# A minibinder at the surface of UPF0102 protein DDW79_02590

The starting design is a 78-residue minibinder that lays its second strand and first helix against the target, UPF0102 protein DDW79_02590 from Chloroflexota.

Target sequence: MGTKKQELGRWGEQVASDYLSQKGYEIIGRNIQTPHGEIDILASLEQTLIFIEVKTRTNTLYGDPENSITSRKLIHMEESAGYYIQNTEYTGTWQCDVIAILKLATKPHEIVHFENVIS

Starting design: EPEIYTLTLDNGTTITFTIDNFEDAIYLAYRFFWILFGDPNDPDGDPDDPPDQRRLFRDFLRALDRLYKRFKEERRRQ

A model of the two together, with the target as the first chain:
């Protein structure tokens, strides 16, 4: 799991950040640590605070047994967002998003943006 | 130039596709939806899972089917 996986994750976060910026989001921070987990990207759009998890893959073949932890991951996203909101005393609207990115060797990458996944 | 498509589900979740290869983007969305919201066929589901999980997945599949038909119709005119 060495340096290549870390490089892919860093690339994916940058791609997601650029995607969000091009759509008018303001990037507030990246890789924000909380006791409940890491917030990959924190952004804002039209007075709404958006907590983003980024997922990057290099192929469409998914036989990964890690699927069994999906509900737990959404819980961790909500808890991390809640921690941040309490500690900054933010009172506005907010939501949690996931950005999924497929990195392709000879084609442009593909992006799917799941908005408001915890509702 | 890639195209952008947006789906909105009954629970308020919105899915936006930035597509250069439609079929790859659809498979990615399907796989990540399953990862995010769980397998609706899992008999041992988490007791904290939302009660509408099966309905949400069916709503997603109907929305995808409509998107796919629209995409296919646009290509046929070319």
């Amino acid at each position: 799991m060495g340096t290549k996986k870390q490089e892919l994750g860093r690339w994916g976060e940058q791609v997601a950040s650029d995607y969000l910026s091009q759509k008018g989001y303001e990037i507030i921070g990246r890789n924000i640590q909380t006791p409940h987990g890491e917030i990959d990207i924190l952004a804002s759009l039209e007075q709404t605070l958006i907590f983003i998890e980024v997922k990057t893959r290099t192929n469409t073949l998914y036989g990964d047994p890690e699927n069994s932890i999906t509900s737990r991951k959404l819980i961790h996203m909500e808890e991390s967002a809640g921690y941040y909101i309490q500690n900054t005393e933010y009172t506005g609207t907010w939501q949690c998003d996931v950005i999924a990115i497929l990195k392709l060797a000879t084609k442009p990458h593909e992006i799917v943006h799941f908005e408001n996944v915890i509702s | 130039e890639p195209e952008i498509y947006t789906l909105t589900l009954d629970n308020g979740t919105t899915i936006t596709f930035t597509i250069d290869n439609f079929e790859d983007a659809i498979y990615l969305a399907y796989r990540f939806f399953w990862i995010l919201f769980g397998d609706p066929n899992d008999p041992d589901g988490d007791p904290d899972d939302p009660p509408d999980q099966r309905r949400l997945f069916r709503d997603f599949l109907r929305a995808l089917d409509r998107l796919y038909k629209r995409f296919k119709e646009e290509r046929r005119r070319q």

Binder T14, T16 and T18 pair backbone to backbone with target E115, H113 and I111, and the following loop meets target E110. From the helix, binder L28, F32 and L36 cover a nonpolar patch that includes target V98, A100, V112 and F114, bordered by K55 and R57.

All structures and binding outcomes here are computational estimates, and none has been measured. Each design makes swaps in the baseline, the best binder so far.

## The strand, loop and helix face

What does T14->S + L36->E do?

Prediction: The pair is predicted to be strongly deleterious. In the baseline, T14 pairs with target E115 and L36 rests on target V98 and F114. The variant has no reliable pose. A charge on that nonpolar patch is a plausible cause, though neither swap is tested alone.

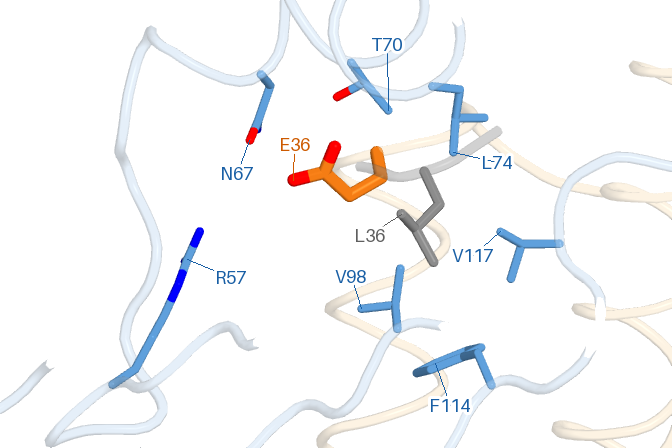
L36->E laid onto the earlier pose, with the old side chain gray, the new one orange and target residues, including V98 and F114, blue. Here and below, any dashes link polar atoms that lie close in one sampled model; a bond that most other predictions lack is treated as absent in the text.

How does A29->H + F32->S + F33->L fare?

Prediction: This design is far less likely to bind, by the model, and cannot be placed with confidence. Binder A29 originally meets target V112, F32 spans target K55, R57, A100 and F114, and F33 grazes target F114. Polar replacements at 29 and 32 may spoil the nonpolar fit.

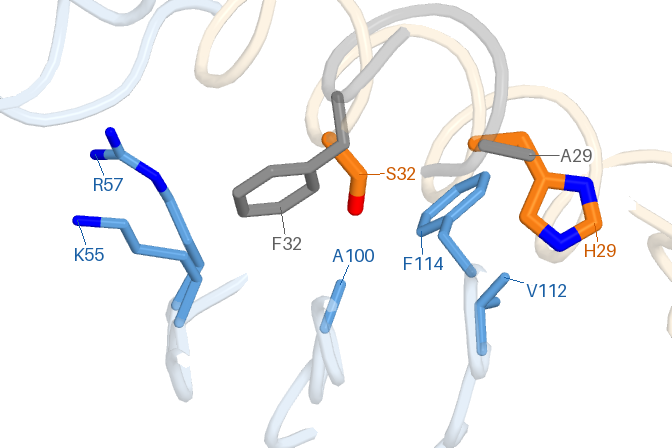
F32->S and A29->H beside target K55, R57, A100, V112 and F114.

What follows from D20->K in the loop?

Prediction: The swap is disfavored by the calculation. Binder D20 lies against target P108 and hydrogen-bonds through its backbone to target E110. Lysine might seem a natural partner for that glutamate, but no dependable pose emerges, so the loss is unexplained.

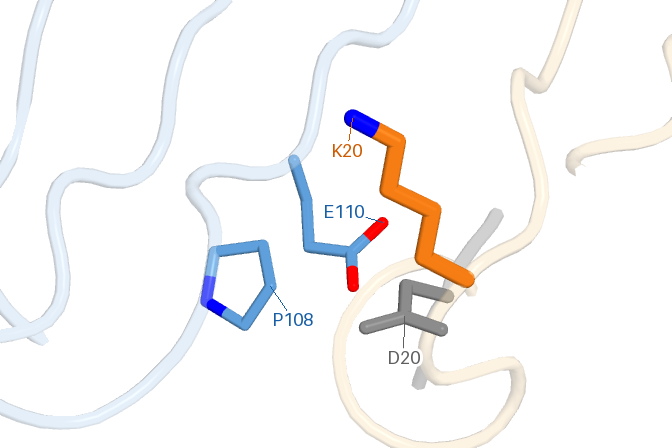
D20->K with target P108 and E110.

What about I35->E on the helix?

Prediction: It is predicted to be harmful. Binder I35 contacts target N67 and T70, whereas E35 forms a salt bridge with target R57 and a backbone hydrogen bond with T70. However, binder R31 now sits near target R57, and binder D24 near target E110. These like charges, with lost packing at binder L28 and F37, may outweigh the bridge.

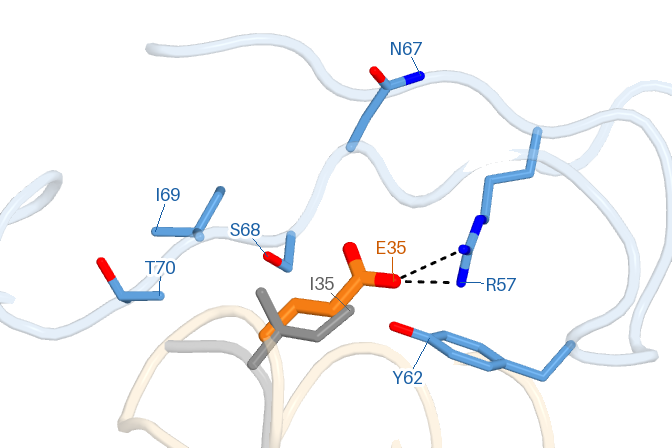
I35->E near target R57, N67 and T70.

How does I15->V + N21->D + D49->E compare?

Prediction: The calculation strongly disfavors it and finds no trustworthy pose. In the baseline, I15 leans on target F114, the N21 backbone bonds to target E110, and D49 has no lasting contact. Valine may cover F114 less well, and aspartate may repel E110.

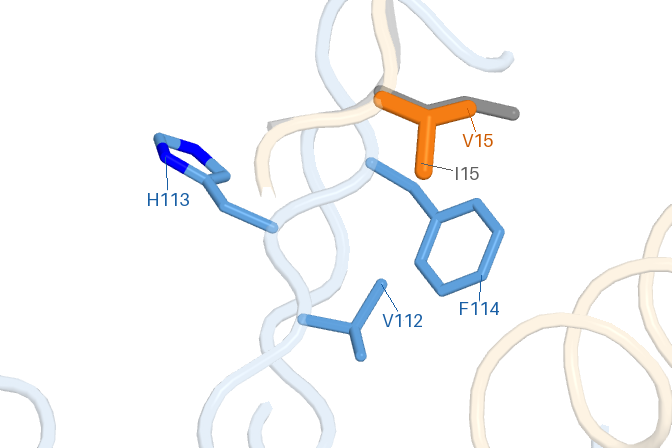
I15->V with target V112, H113 and F114.

## The helix and its neighbors

What happens with R31->L + F32->L?

Prediction: Binding is much less likely, by the model, so the starting design remains the baseline. Binder R31 lies against target Y62, and F32 reaches from the nonpolar patch to target K55 and R57. Leucine may fill the ring's space poorly, but without a reliable pose the cause is uncertain.

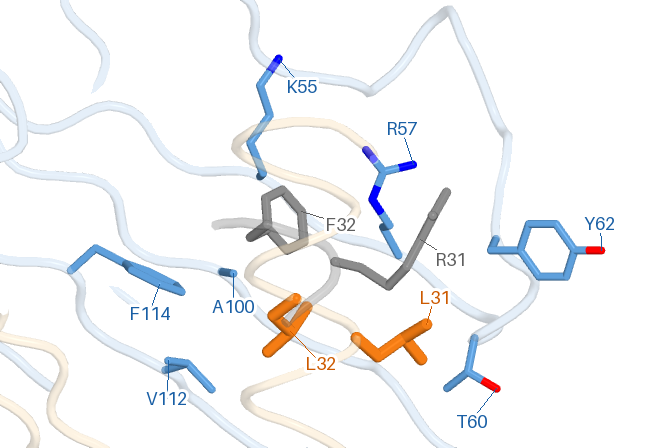
R31->L and F32->L among target K55, R57, Y62, A100 and F114.

What happens with R31->A + F32->I + I35->E?

Prediction: The combination is predicted to be beneficial and becomes the baseline. Binder A31 only brushes target T60 and Y62, while I32 keeps the ring's contacts with target K55, A100 and F114 but leaves R57. Binder E35 trades packing against target N67 and T70 for contact with S71 and salt bridges to K55 and R57. Since I35->E alone is disfavored, removing the nearby arginine, the ring or both may help glutamate reach these positive charges.

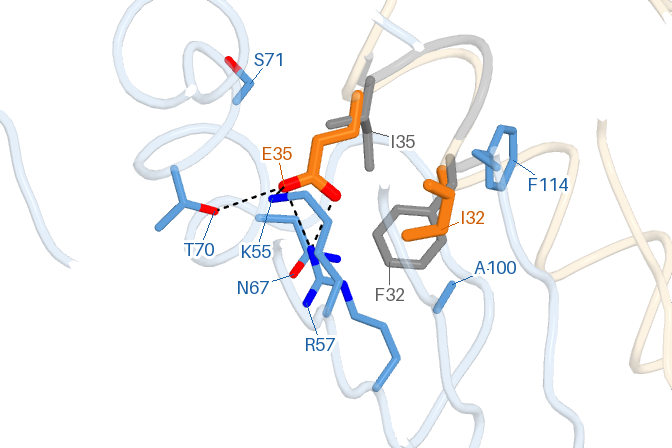
F32->I and I35->E with target K55, R57, S71, A100 and F114.

Does F17->L in the adjoining strand change anything?

Prediction: It is predicted to be neutral and is not kept. Leucine contacts target V112 as phenylalanine does, suggesting that an aromatic ring is unnecessary here. Some packing appears elsewhere, while binder T16 loses its hydrogen bond to target E115.

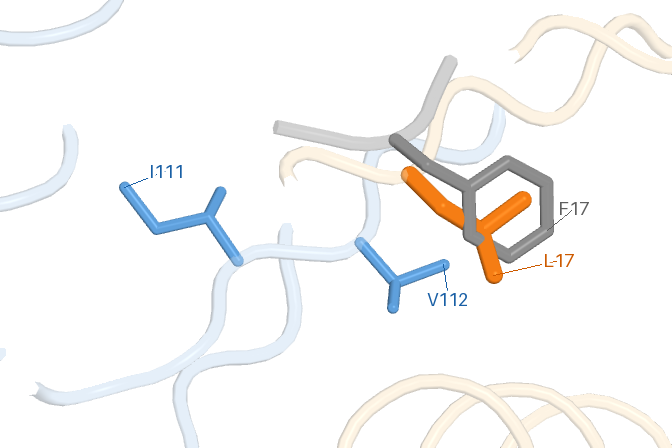
F17->L beside target I111 and V112.

What does the reversal E35->I do?

Prediction: It is predicted to be deleterious, so E35 stays. Isoleucine settles against target N67 and I69, giving up the salt bridges to target K55 and R57. This single swap shows that glutamate contributes when the binder also carries A31 and I32, although the starting design prefers isoleucine.

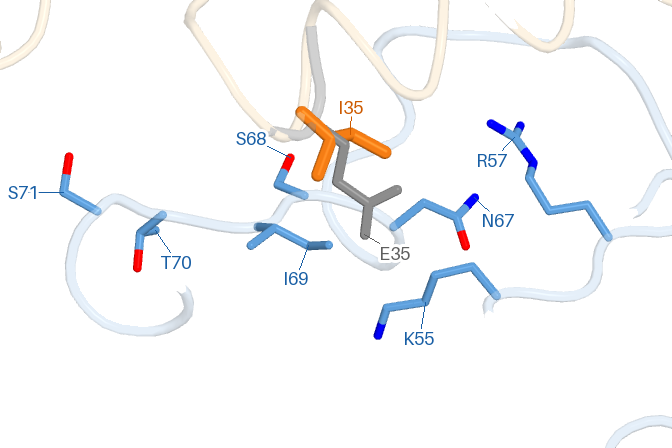
E35->I near target K55, R57, N67 and I69.

## The rim of the interface

How does W34->K fare?

Prediction: The swap is favored by the calculation and joins the baseline. Both tryptophan and lysine lie against target Y62, and binder F33 gains contact with target F114. Lysine can offer a ring its hydrocarbon stem while leaving its charge in water, but the contacts do not clearly explain the gain.

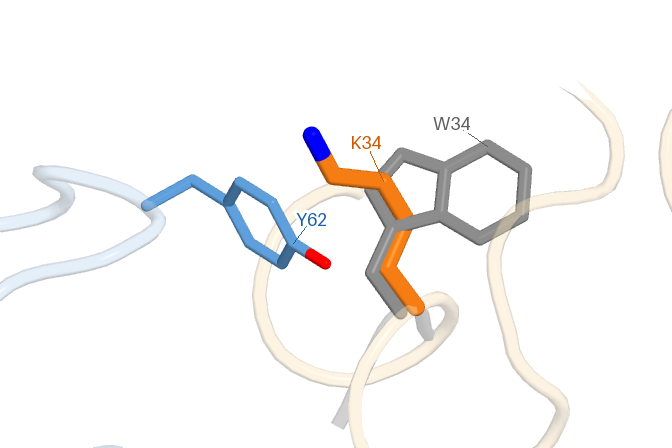
W34->K beside target Y62.

What is the effect of D46->F?

Prediction: It is predicted to be harmless, and the baseline is unchanged. Binder D46 forms a salt bridge with target K73, whereas phenylalanine finds no stable partner. That bridge apparently adds little, perhaps because water competes for the charges.

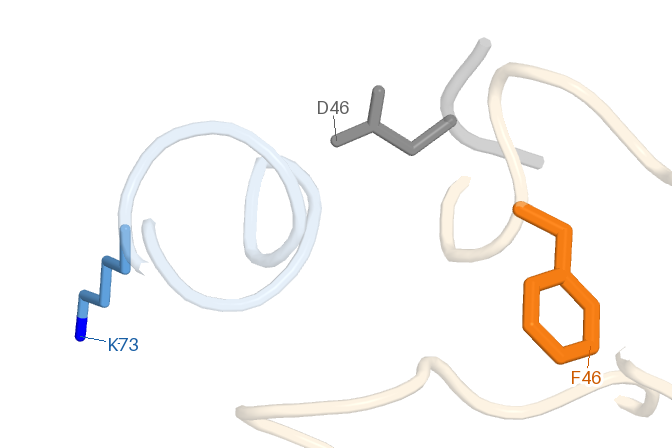
D46->F with target K73.

Where does I19->V + D20->T lead?

Prediction: This design is more likely to bind, by the model, and is carried forward. Binder V19 rests on target E110, which I19 only grazes. Binder T20 gives up contact with target P108, keeps the backbone bond to E110 and adds a side-chain hydrogen bond to it. Replacing a repelling charge with a hydroxyl plausibly helps, though either swap could be responsible.

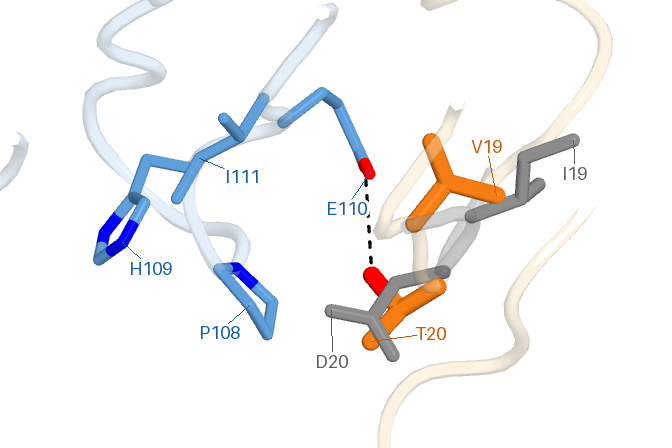
I19->V and D20->T with target P108, H109, E110 and I111.

## Across the paired strand and helix

What comes of T14->A + I32->E?

Prediction: The pair is predicted to be very harmful and is dropped. Binder A14 preserves the backbone pairing with target E115. Binder E32 retains isoleucine's contacts, adds target V98 and forms a salt bridge with target R57. Burying a carboxylate against the nonpolar patch probably costs more than the bridge returns, although A14 may share the blame.

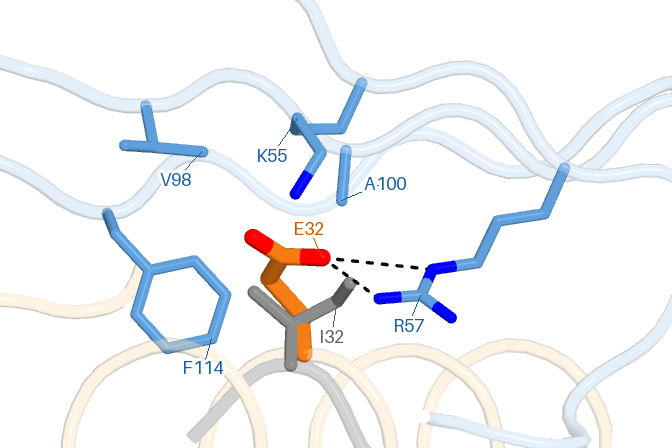
I32->E among target K55, R57, V98, A100 and F114.

How does T13->I + N21->H + A25->K compare?

Prediction: It is heavily disfavored by the calculation. Binder I13 exchanges a hydrogen bond to target N116 for contact with target V117, and H21 loses its backbone bond to target E110. Binder K25 forms a salt bridge with E110, which alanine hardly reaches. Binder T18 and T20 also lose backbone bonds to the target, suggesting that the strand pairing frays.

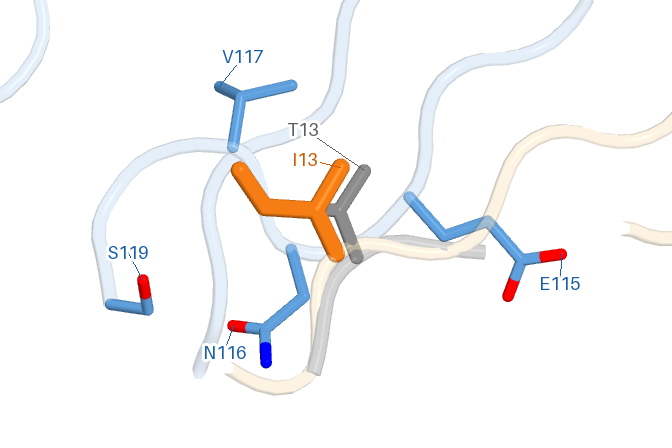
T13->I near target E115, N116, V117 and S119.

What does V19->R + F37->M bring?

Prediction: The model makes binding far less likely. Binder V19 contacts target E110 and F37 contacts target V117, but neither replacement holds a partner. Hydrogen bonds from binder G12 and T20 disappear too, so the strand may loosen at both ends.

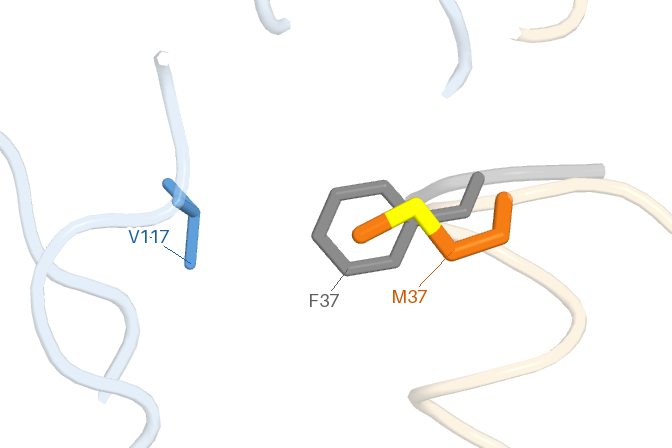
F37->M beside target V117.

What about G12->Y + A31->V + I32->F?

Prediction: These swaps are predicted to be highly deleterious together. Binder Y12 loses glycine's backbone bond to target N116, and V31 leaves target Y62 to skim R57. Binder F32 again reaches target R57, while E35 loses its bridge to target K55. The ring may hinder the glutamate, but its effect is not isolated.

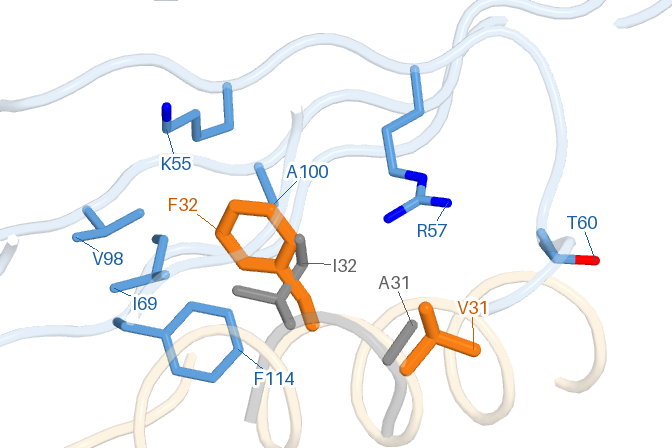
A31->V and I32->F with target K55, R57, A100 and F114.

How does F17->L + T20->H + A31->Q fare?

Prediction: The set is predicted to be neutral, and the baseline stands. Binder L17 still meets target V112. Binder H20 keeps the backbone bond to target E110, trading the side-chain bond for one to the backbone of target H109 and contact with P108. Binder Q31 loses touch with target Y62. Gains and losses may cancel.

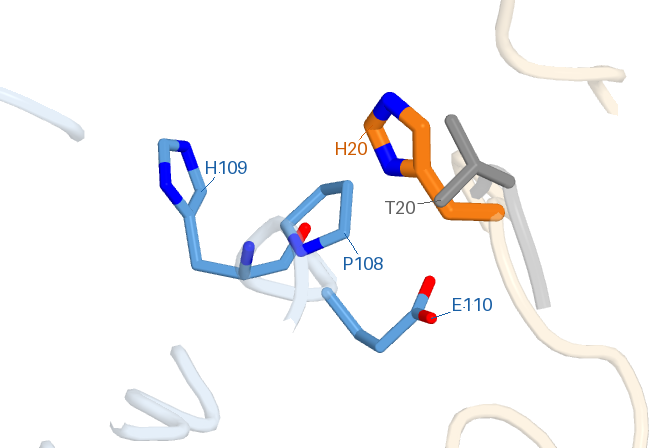
T20->H with target P108, H109 and E110.

## What this target wants

The best design carries I19->V + D20->T + R31->A + F32->I + W34->K + I35->E. It is far more likely to bind than the starting design, by the model, and its interface is predicted with confidence.

Final design: EPEIYTLTLDNGTTITFTVTNFEDAIYLAYAIFKELFGDPNDPDGDPDDPPDQRRLFRDFLRALDRLYKRFKEERRRQ

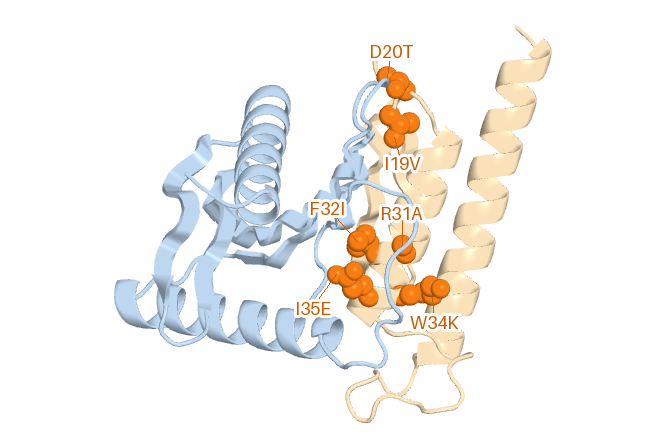
The whole final complex, with the target pale blue, the binder pale orange and side chains that differ from the start as orange spheres.

The predictions favor an intact binder strand paired with target I111, H113 and E115 through positions 14, 16 and 18, with hydrogen bonds to target N116 and E110 at its ends. Binder position 17 accepts phenylalanine or leucine. Beside target E110, valine at 19 with an uncharged polar residue at 20 is favored.

On the binder helix, the favored design places nonpolar L28, I32 and L36 over the patch around target A100 and F114, with F37 against target V117. Glutamate at 35 suits target K55 and R57 when accompanied by the swaps away from arginine at 31 and phenylalanine at 32. Lysine is preferred to tryptophan at 34.

The predictions argue against lysine at binder position 20, and against combinations that put polar or charged side chains at 32 or 36 or break the strand's hydrogen bonds. A new salt bridge alone does not ensure a predicted gain, so it is best judged alongside the packing and backbone pairing around it.